A minibinder against a JAB domain-containing protein

The target was a JAB domain-containing protein from Bacteroidota.

Target sequence: MIEIFKTNISTKEEADYFAQILNNTLPDYRINFDLEDCDRILRVENRDINANAVIGVFHSHNRYCELLD

Starting binder sequence: GYVLVFEKDGVKLVWDEEFRKFKAYDENGNPLEARRKIFIDREGNVKLVDSKGEGRDYISEYRRRSEEEIREIAREVLDEVVEEIRERERRRRQ

All structures and binding effects described here were predicted by computation, not measured in a laboratory.

The first mutant paired E18L with D41H and was predicted to lose out in binding to its parent, the starting design. Binder E18, in a loop, had only grazed target N32, while D41, in strand 4, had rested against target I2. The mutant could not be placed reliably on the target, and neither mutation could be blamed individually. Both were dropped.

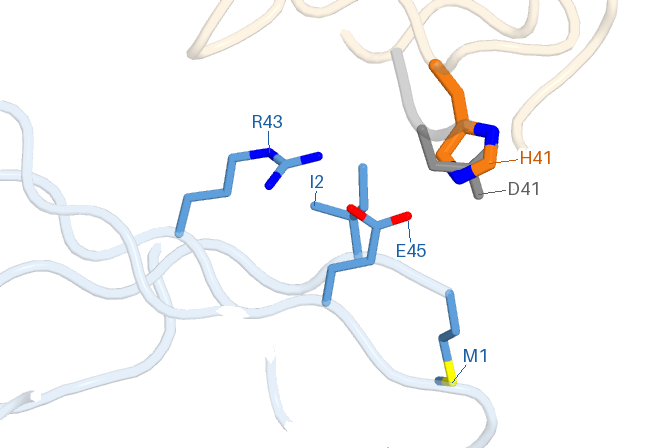
D41H, with the old side chain in gray, the new one in orange, and target M1, I2, R43 and E45 in blue. The close-ups each come from a single predicted structure, whose polar contacts are dashed; only those that persist from model to model count as bonds in the text.

With F39Q, the binder was expected to bind far less tightly. The ring of F39, in strand 4, had lain against I2 and I4 on a target strand. No dependable complex emerged for the mutant, but a polar amide was probably a poor substitute for an aromatic ring over two hydrophobic side chains. F39 was retained.

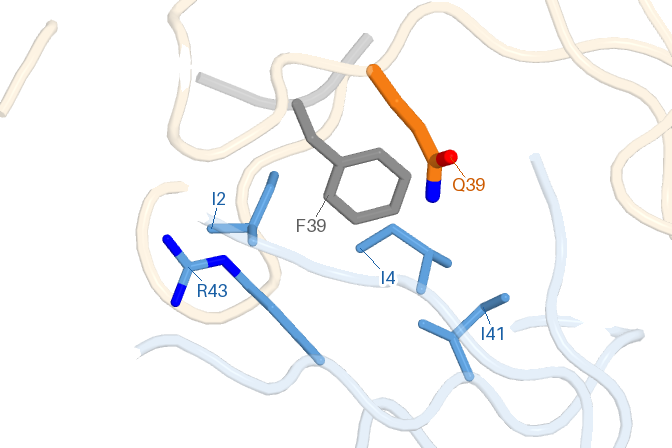
F39Q laid onto the parent's pose, with target I2, I4, I41 and R43.

Carrying K37V, the binder was predicted to attach far less firmly. Binder K37, also in strand 4, had packed against target D37 and formed salt bridges with both D37 and D39 in an acidic target loop. The mutant's position was uncertain, but valine had neither the reach nor the charge for those pairings, and it was discarded.

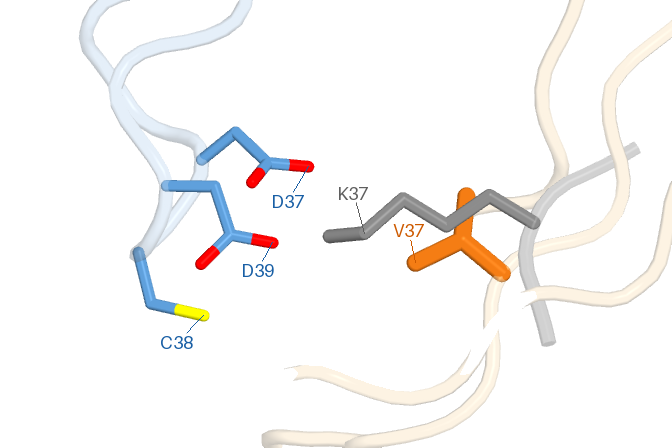
K37V laid onto the parent's pose, with target D37, C38 and D39.

K37M was modelled as a large loss for binding and was also discarded. Methionine offered a flexible chain of nearly lysine's length, yet gave no well-defined complex. This suggested that packing alone could not replace the salt bridges to target D37 and D39.

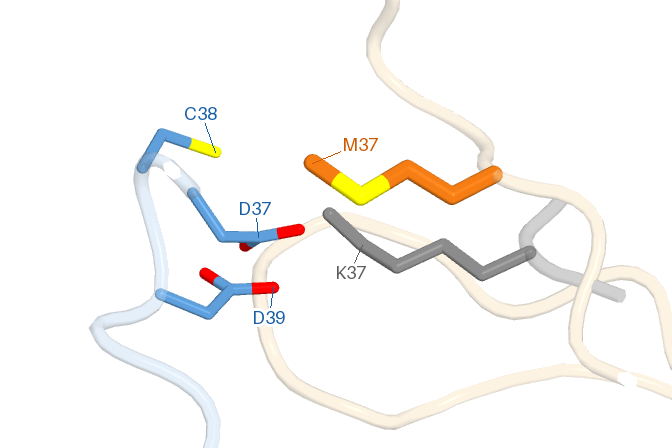
K37M superposed on the parent's pose, with target D37, C38 and D39.

Together, K21H and V49L made the binder bind worse in the prediction, and neither was kept. Binder K21, in strand 3, had formed salt bridges with target D34 and D37, while binder V49, in strand 5, had touched target I4 and L68. A mostly neutral histidine could have weakened the charge pairing, or the larger leucine could have fitted poorly. With no trustworthy structure for the mutant, the cause remained open.

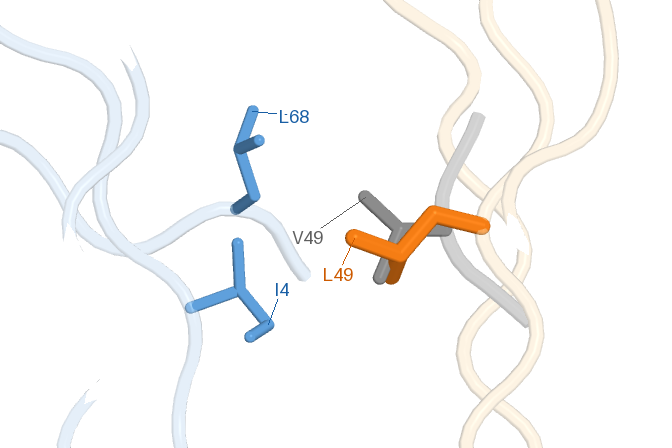
V49L, with target I4 and L68.

What R56E produced was essentially unaltered predicted binding. Neither side chain at this loop position made lasting contact with the target. A salt bridge appeared elsewhere, between binder K23 and target E36, but brought no clear benefit, and the parent stayed as it was.

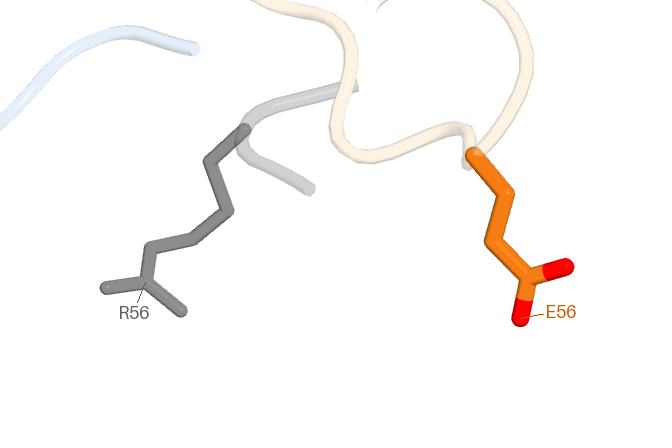
R56E, with the parent laid onto the mutant's pose and no target residue near enough to draw.

The pair E18I and K37R came out a loser for predicted binding and was set aside. It replaced binder E18, which had brushed target N32, and the lysine that had bridged target D37 and D39. The new contacts could not be established. The loss was milder than with valine or methionine at position 37, consistent with some value in keeping the charge, although the accompanying E18I clouded that comparison.

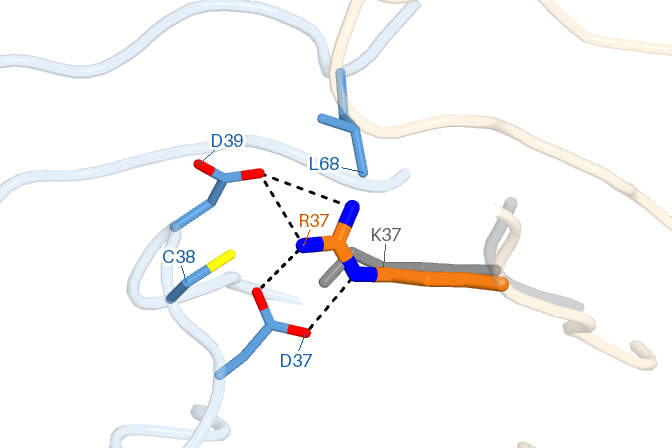
K37R, with target D37, C38, D39 and L68.

With K37N, the binder was expected to bind far less tightly, so lysine stayed. Asparagine could donate hydrogen bonds, but it was short and uncharged, and no convincing bound arrangement was found. Three chemically different neutral residues had now cost heavily here, pointing to the positive charge facing target D37 and D39 as the important feature.

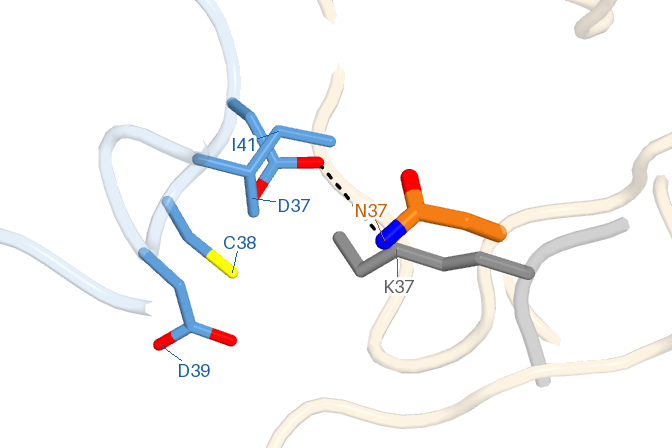
K37N, with target D37, C38, D39 and I41.

Carrying D50Q, the binder was predicted to attach more firmly, and this mutant became the parent. Position 50, in strand 5, had no persistent contact with the target before or after. In strand 6, however, binder Y58 now packed against target L68, and binder S60 against target D69. Removing a negative charge may have eased the approach to an acidic target, but any such effect was indirect.

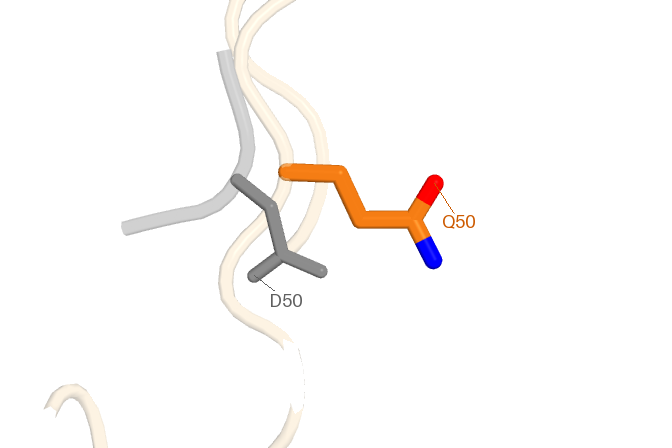
D50Q, with no target residue near enough to draw.

Y25R was a gain for modelled binding and joined D50Q in the parent. The tyrosine, in strand 3, had scarcely reached target E36, whereas arginine formed a salt bridge with it. A long, positive side chain apparently suited this acidic loop well enough to outweigh the loss of a hydrogen bond from binder Y62 to the backbone of target I2.

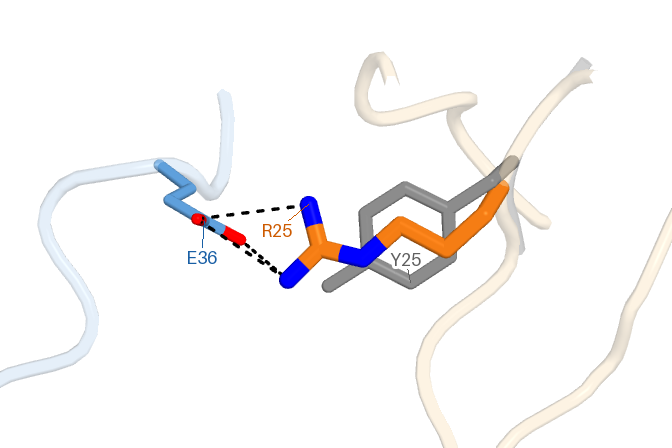
Y25R, with target E36.

Y62I made the binder a worse predicted partner and was not kept. Binder Y62, in strand 6, had covered target M1 and I2, while isoleucine found no stable contact. Binder Y58 also lost its hold on target D39 and L68, as did binder S60 on target D69. Gains elsewhere, including a backbone hydrogen bond from binder I40 to target R43, did not compensate. The large ring probably helped seat this whole strand.

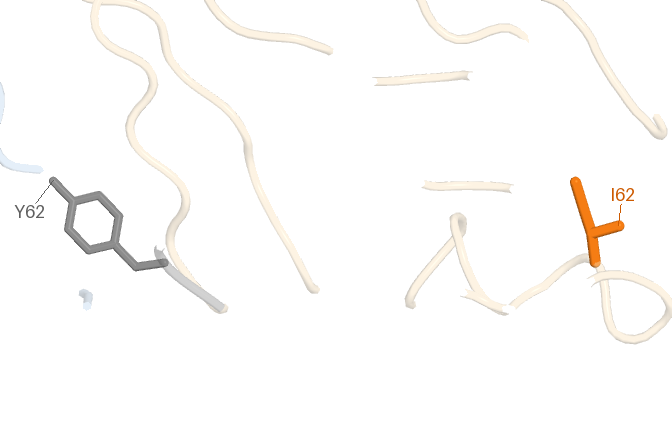
Y62I, with the parent laid onto the mutant's pose and no target residue near enough to draw.

What K21E and Y62F produced together was weaker computed binding, and the parent was retained. Phenylalanine preserved the packing against target M1 and I2, but glutamate put a negative charge beside target D34 and D37, where lysine had made salt bridges. Binder K23 lost its salt bridge to target E36, and binder E33 its hydrogen bond to the backbone of target C38. The charge reversal seemed the likelier cause, though it was not tested alone.

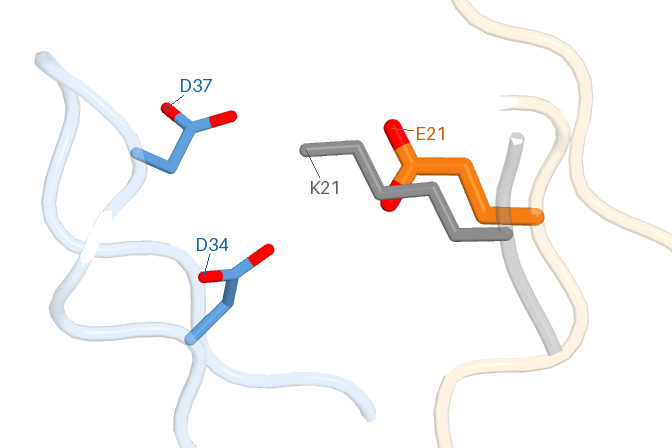
K21E, with target D34 and D37.

The combination of R42K and Y58N was about neutral for predicted binding and was not carried forward. Binder R42, in a loop, had made a salt bridge and a backbone hydrogen bond with target E45 while lying near the like charges of target R30 and R43. Lysine merely packed against E45, and asparagine at 58 gave up the contacts with target D39 and L68. Reduced repulsion and new contacts, including binder K37 with target D39 and I41, may have balanced those losses.

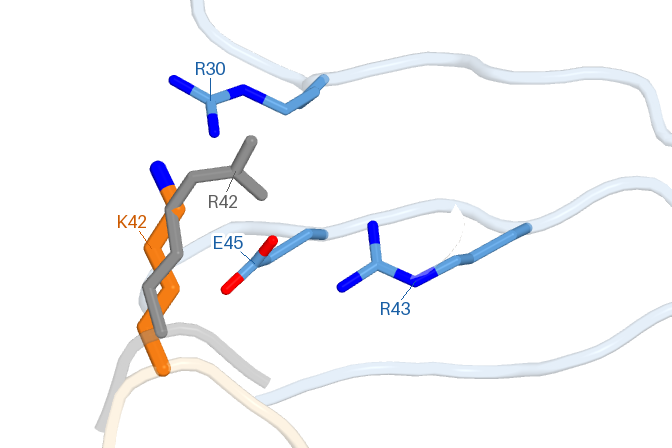
R42K, with target R30, R43 and E45.

With K21H and R25H, the binder was expected to bind far less tightly, and both were rejected. Binder H21 made a hydrogen bond to target D34 in place of the salt bridges to D34 and D37. Binder H25 no longer engaged target E36, which also lost its pairing with binder K23. Histidine, shorter and largely uncharged near neutral pH, seemed unable to supply what this acidic stretch required.

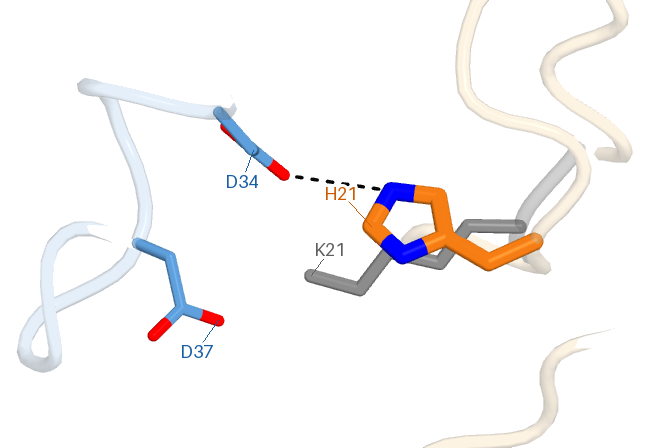
K21H, with target D34 and D37.

Carrying F19N and Y62D, the binder was predicted to attach less firmly, leaving the parent unchanged. Binder F19, in a loop, had spread across target N32, F33 and D34. Asparagine packed only against D34 but kept the backbone hydrogen bond to target R43. Aspartate at 62 lost target M1 and I2, and binder Y58 again disengaged. The resemblance to Y62I cast suspicion on Y62D without isolating it.

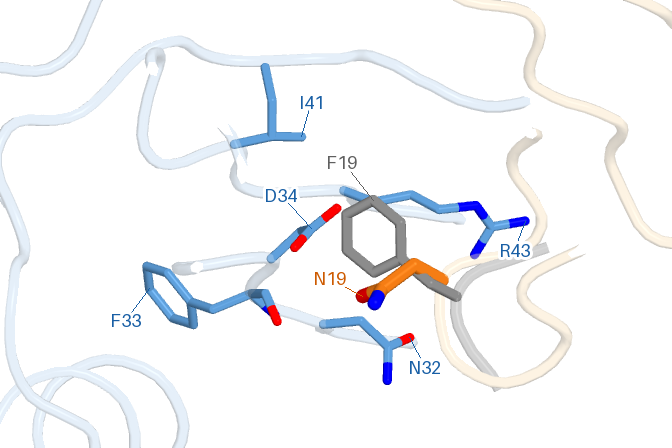
F19N, with target N32, F33, D34, I41 and R43.

F19N combined with R42E was a gain for predicted binding, and both mutations entered the parent. Binder N19 made the same contacts as in the previous mutant. Binder E42 formed a salt bridge with target R30 and kept the backbone hydrogen bond to target E45, although it now shared that residue's charge. Binder E18 gained a backbone hydrogen bond to target N32 and binder P31 met target E36, while binder V49 and Y58 lost contact with target I4 and D39, respectively. Exchanging repulsion from target R30 and R43 for repulsion from E45 was plausibly favorable, but the credit belonged to the pair.

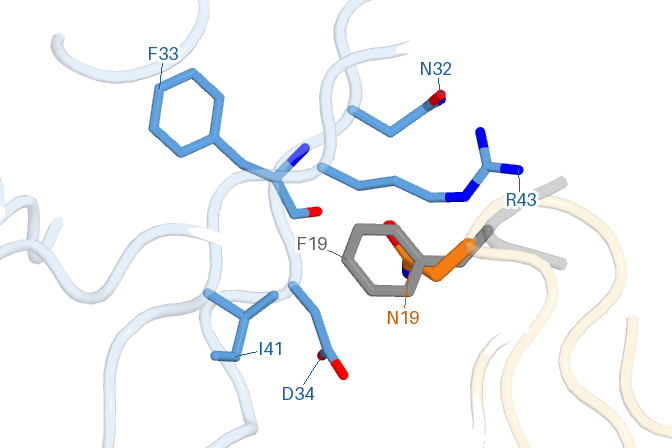
F19N in the mutant also carrying R42E, with target N32, F33, D34, I41 and R43.

K21Q and E33S together made modelled binding far worse, and neither was adopted. Glutamine only skimmed target D34 and D37, without lysine's salt bridges. Serine removed the repulsion between binder loop residue E33 and target D37, but also the packing against target C38 and the hydrogen bond to its backbone. Either loss could have mattered. Every mutant lacking K21 had fared worse, though always alongside a second mutation.

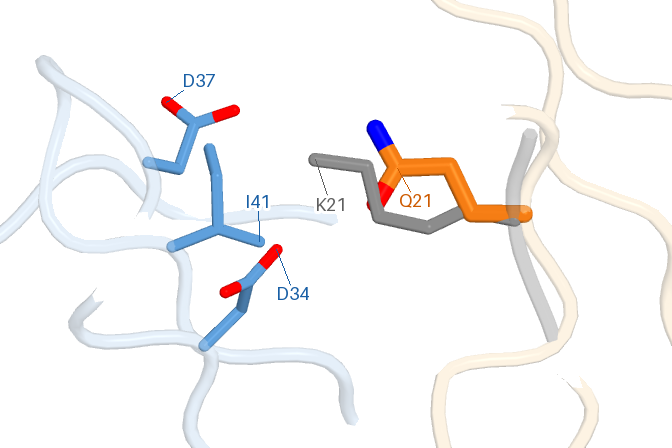
K21Q, with target D34, D37 and I41.

The best design overall carried F19N, Y25R, R42E and D50Q. It was predicted to bind far better than the starting design, and its interface was modelled with confidence.

Final binder sequence: GYVLVFEKDGVKLVWDEENRKFKARDENGNPLEARRKIFIDEEGNVKLVQSKGEGRDYISEYRRRSEEEIREIAREVLDEVVEEIRERERRRRQ

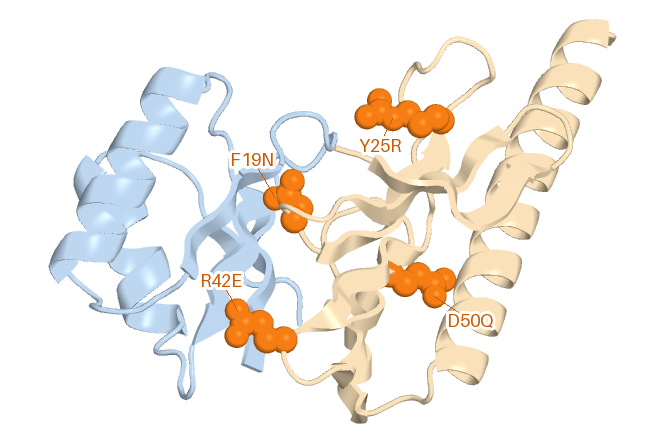
The final complex, with the target in pale blue, the binder in pale orange and the side chains that differ from the start as orange spheres.

The predictions favored long, positive side chains facing target D34, E36, D37 and D39, supplied by binder K21, K23, R25 and K37. They also favored aromatic rings on the target's hydrophobic patch, with binder F39 over target I2, I4 and I41, and binder Y62 over target M1 and I2. Single mutations supported the choices at binder positions 25, 37, 39 and 62, along with glutamine over aspartate at 50, outside the contact surface. Glutamate at 42, opposite target R30, and asparagine at 19 were favored as a pair, and backbone hydrogen bonds from binder E18, N19, I40 and E42 tied the design to the target's strands. The changes to avoid were neutral or acidic replacements for the positive residues facing the acidic stretch, and smaller, nonaromatic side chains at binder positions 39 and 62.